The target is an anti-sigma factor antagonist from Eubacteriales.

Target sequence: MPVETQLNVKTRDAGGKTLIFDLSGDLTRQGEEEMISSYTLASRRGTIKFIYNFARVGDINSTGIAILIGIISEARKSNNQKIIVCNLNPHYEKVFKMVGLPKYIEIVSEEKQALEDRV

Starting nanobody, numbered sequentially along the chain: QVQLVESGGGSVQAGGSLRLSCAASGNTSNIYLMGWFRQGPGKEREGVASIFTDDGSAYYTDSVKGRFTISQDNAKNTIYLQMNSLKPEDTAMYFCAGLVQLRRGGGFPSFKYYWGRGTQVTVSS

All structures and binding outcomes here are computational predictions, and none has been measured.

## Round 1: position 109

The P to R mutation at position 109 in CDR3 is predicted to compromise affinity. Proline rests against the target's helical G70, S73 and E74, whereas the arginine variant cannot be placed reliably. The compact ring may both fit this surface and brace the loop.

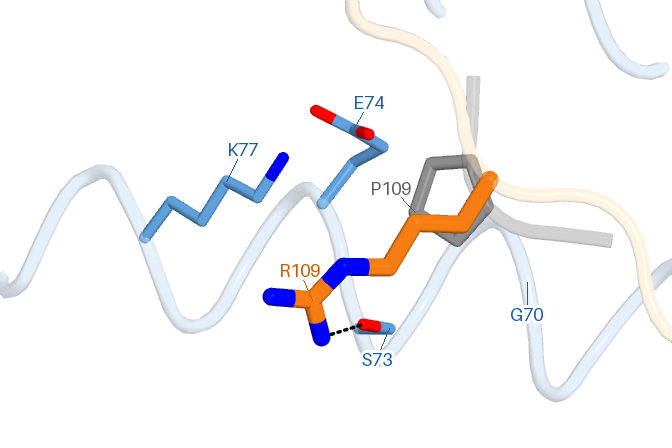
P to R at position 109 near target G70, S73, E74 and K77, with the old side chain gray, the new orange and target residues blue. Each close-up shows one of several predicted models, with close polar atoms joined by dashes; a bond that most other predictions lack is treated as absent in the text.

## Round 2: position 111

With F to L at position 111 in CDR3, the variant is predicted to bind far less strongly than the template. Phenylalanine covers target A66, I69, G70 and S73, where small side chains plausibly leave room for a flat ring. Leucine gives no dependable binding mode.

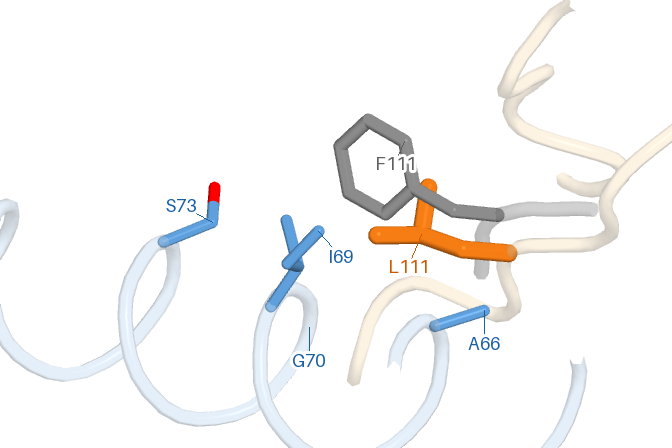
F to L at position 111, with target A66, I69, G70 and S73.

## Round 3: position 113

Y to R at position 113 in CDR3 is predicted to be highly detrimental. Tyrosine lies against target S62; with arginine, the complex is poorly defined. A flexible, charged chain may be a poor substitute for a ring here.

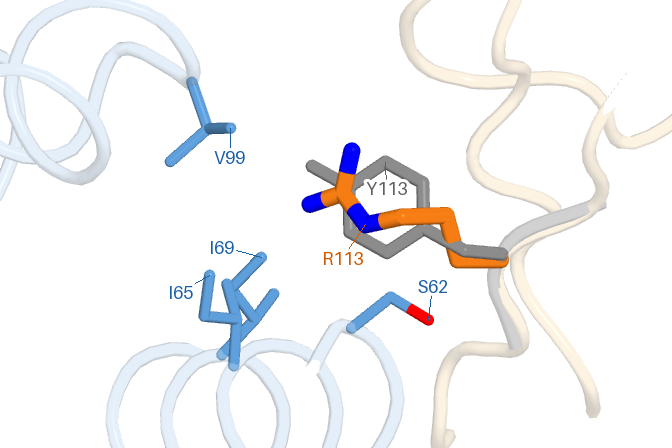
Y to R at position 113, overlaid on the template's pose, with target S62, I65, I69 and V99.

## Round 4: position 50

With S to D at position 50 in CDR2, binding is expected to decrease sharply. Serine hydrogen-bonds to the backbone of target M98. Aspartate, which yields no convincing pose, cannot donate such a bond and would probably bury a charge.

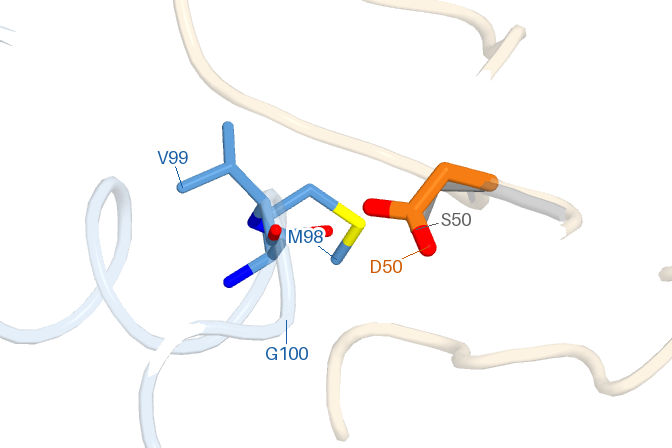
S to D at position 50, overlaid on the template's pose, with target M98, V99 and G100.

## Round 5: position 99

For L to F at position 99 in CDR3, predicted binding goes down steeply. Leucine contacts target I69, but the variant's placement is uncertain. Both residues are hydrophobic, so the ring's bulk is the likelier problem.

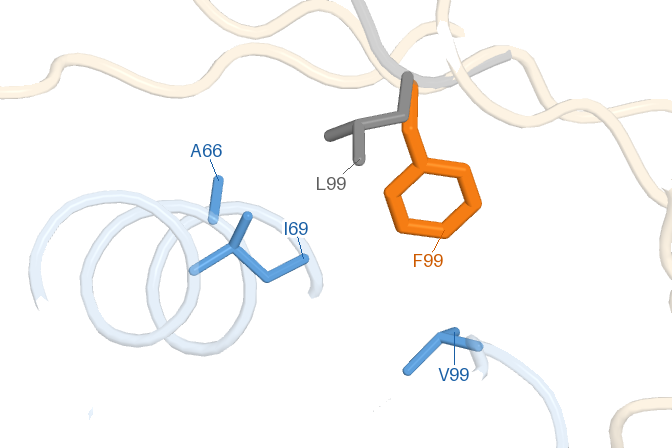
L to F at position 99, overlaid on the template's pose, with target A66, I69 and V99.

## Round 6: position 110

Under S to R at position 110 in CDR3, the modelled interface becomes stronger. Serine makes no consistent contact, while arginine reaches target E32 and E33 to form salt bridges. Complementing this acidic patch probably explains the gain, and the variant becomes the template.

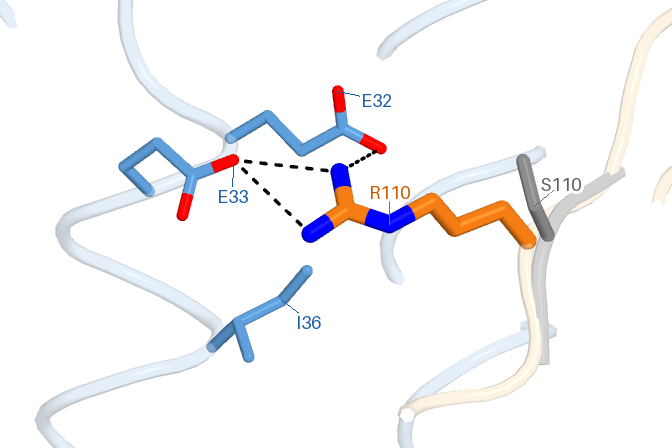
S to R at position 110, with target E32, E33 and I36.

## Round 7: position 111

On the new template, F to L at position 111 is predicted to compromise affinity severely. Leucine keeps target A66 and I69 but gives up G70 and S73. Nearby, binder P109 loses target S73, R110 loses E33, and Y113 loses I65, suggesting that the phenylalanine also positions its neighbours.

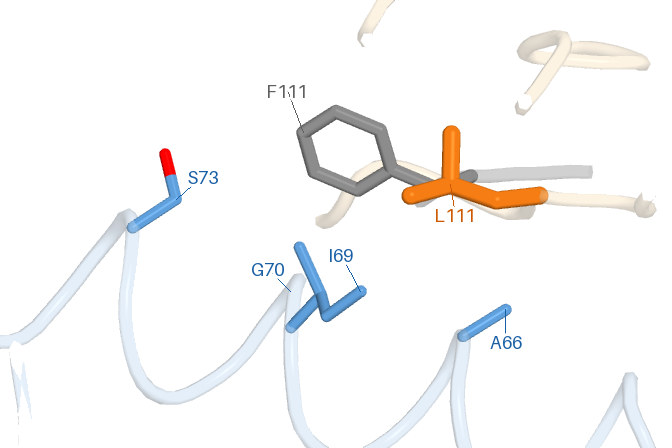
F to L at position 111, with target A66, I69, G70 and S73.

## Round 8: position 55

With D to K at position 55 in CDR2, the variant is predicted to bind less strongly than the template. Aspartate forms a salt bridge with target K103. Lysine only grazes that residue, and binder F52 loses contact with it too, as like-charge repulsion would suggest.

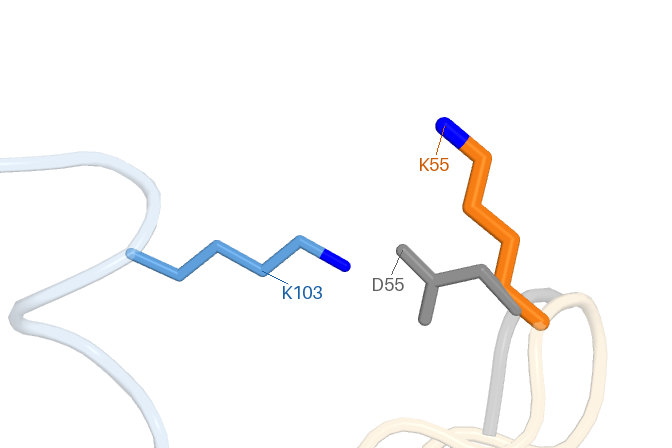
D to K at position 55, with target K103.

## Round 9: position 110

R to Y at position 110 is predicted to be very detrimental. The salt bridges to target E32 and E33 give way to glancing contacts with R29 and E32. This site appears to reward positive charge rather than size alone.

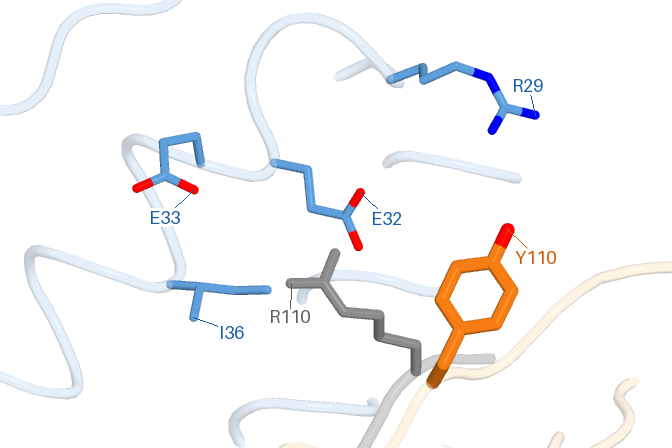
R to Y at position 110, with target R29, E32, E33 and I36.

## Round 10: position 108

With F to L at position 108 in CDR3, binding is expected to fall far below the template's. Phenylalanine spans target I36, Y39, G70, I71 and E74, bridging helices. Leucine leaves the pose unresolved, probably because it is too small to fill that space.

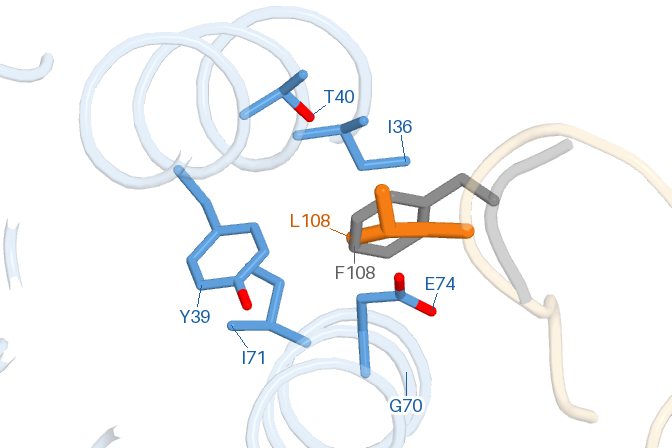
F to L at position 108, with target I36, Y39, T40, G70, I71 and E74.

## Round 11: position 111

For F to Q at position 111, predicted binding drops heavily. No reliable arrangement replaces the ring's contacts with target A66, I69, G70 and S73. A flexible, polar amide seems ill suited to this largely nonpolar patch.

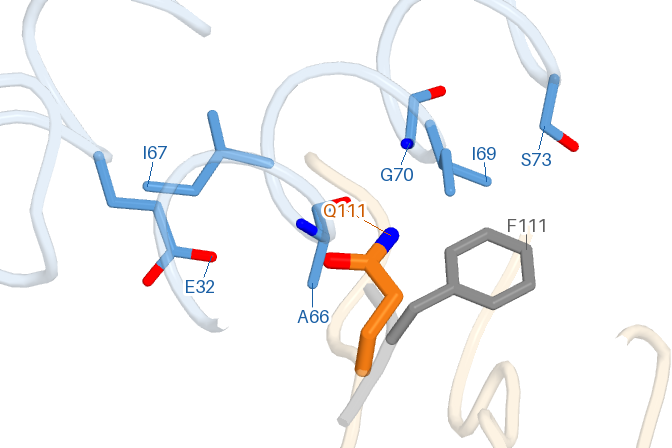
F to Q at position 111, overlaid on the template's pose, with target E32, A66, I67, I69, G70 and S73.

## Round 12: position 99

Under L to I at position 99, the modelled interface grows stronger. Isoleucine retains target I69 and adds target V99, while binder S50 now nestles against target M98. Given the phenylalanine result, branching nearer the backbone seems to fit better than extra volume. The template now carries R110 and I99.

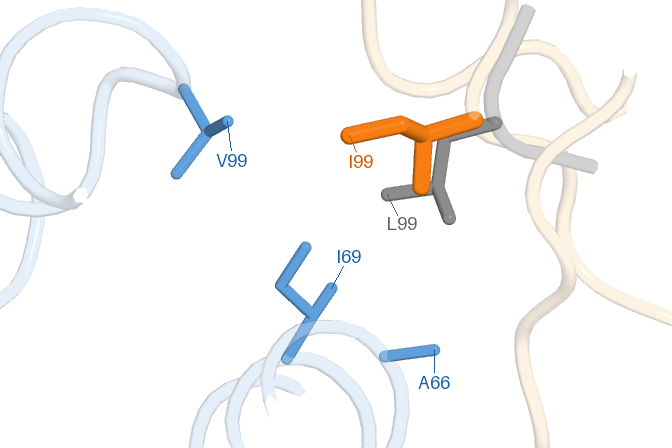
L to I at position 99, with target A66, I69 and V99.

## Round 13: position 111

The F to W mutation at position 111 is predicted to reduce affinity greatly. Tryptophan touches the same target A66, I69, G70 and S73, so its own contacts do not explain the loss. However, binder P109 loses target G70 and S73, and binder R110 approaches the like-charged target R29. The larger ring may displace the loop.

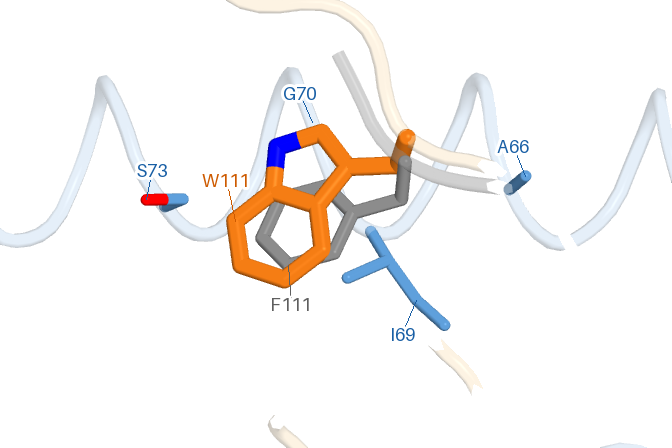
F to W at position 111, with target A66, I69, G70 and S73.

## Round 14: position 32

With Y to D at position 32 in CDR1, the variant is predicted to bind much less strongly than the template. Tyrosine sits against target I69 and Y104; aspartate gives no trustworthy pose. A short carboxylate presumably cannot replace that aromatic packing.

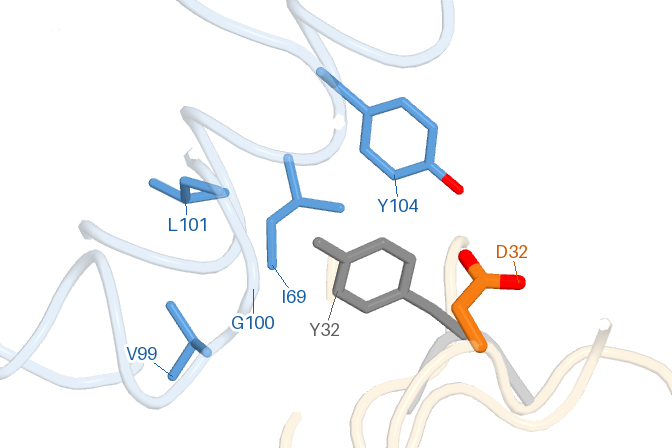
Y to D at position 32, overlaid on the template's pose, with target I69, V99, G100, L101 and Y104.

## Round 15: position 111

F to P at position 111 is predicted to be strongly detrimental. The variant has no well-defined position on the target. Proline removes the ring covering target A66, I69, G70 and S73, and may also distort the CDR3 backbone.

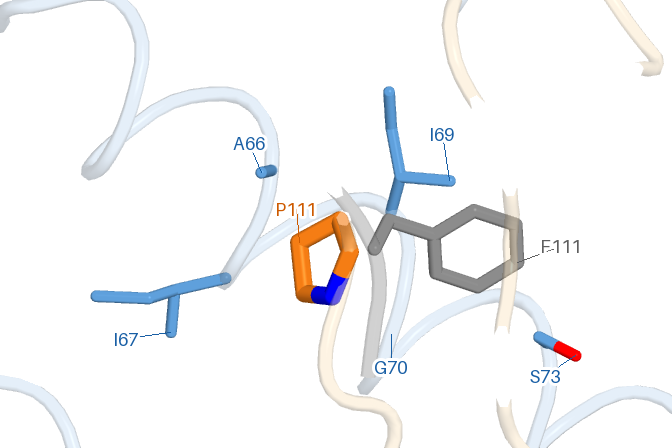
F to P at position 111, overlaid on the template's pose, with target A66, I67, I69, G70 and S73.

## Round 16: position 113

With Y to F at position 113, binding is expected to increase. Phenylalanine keeps tyrosine's contacts with target S62 and I65 and adds A66 and V99, although binder P109 loses target G70. Removing the hydroxyl may let the ring settle into nonpolar surroundings, which also fits the arginine result. This mutation is carried forward.

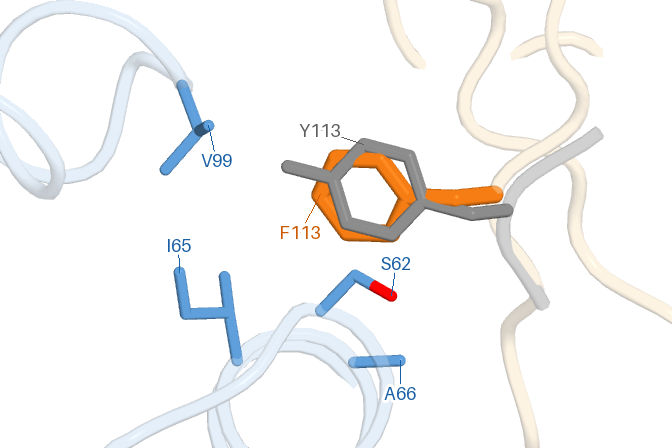
Y to F at position 113, with target S62, I65, A66 and V99.

## The final design

The best design combines S to R at position 110, L to I at position 99 and Y to F at position 113. It is predicted to bind far more strongly than the starting nanobody, with a confidently modelled interface.

Final sequence: QVQLVESGGGSVQAGGSLRLSCAASGNTSNIYLMGWFRQGPGKEREGVASIFTDDGSAYYTDSVKGRFTISQDNAKNTIYLQMNSLKPEDTAMYFCAGIVQLRRGGGFPRFKFYWGRGTQVTVSS

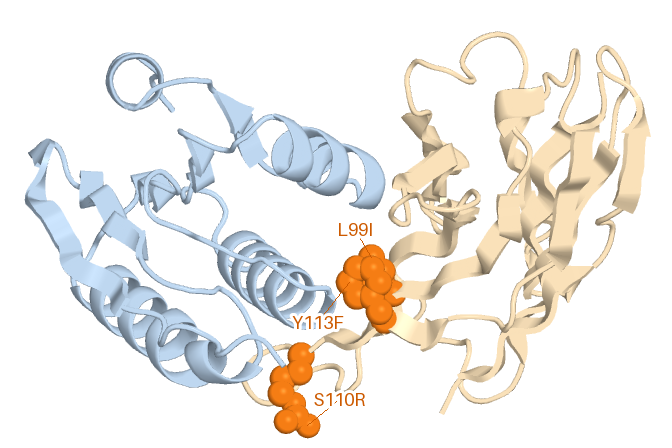
The final complex, with the target pale blue, the binder pale orange and the mutated side chains as orange spheres.

## What this target wants

The predictions favor closely fitted hydrophobic side chains from CDR3 along the target's helical face from S62 to E74. That means phenylalanine at binder positions 108, 111 and 113, proline at 109, and isoleucine at 99 against target I69 and V99. Position 111 looks especially demanding, since smaller, larger and polar replacements all fare much worse.

Beside this core, they favor keeping binder Y32 against target I69 and Y104, and a small hydrogen-bond donor at 50 for the backbone of target M98. Binder L33, F37 and F52 contact target V99, M98 and the G100 region respectively, but were never varied.

Charge is favored where the target offers a partner: binder D55, joined by D54 in the final model, pairs with target K103. Arginine is the preferred residue tried at 110, although its salt bridges to target E32 and E33 are not evident in the final model, so that explanation remains tentative.

The predictions argue against charge at binder positions 32, 50, 109 and 113, lysine facing target K103, shrinking the rings at 108 or 111, and added bulk at 99 or 111.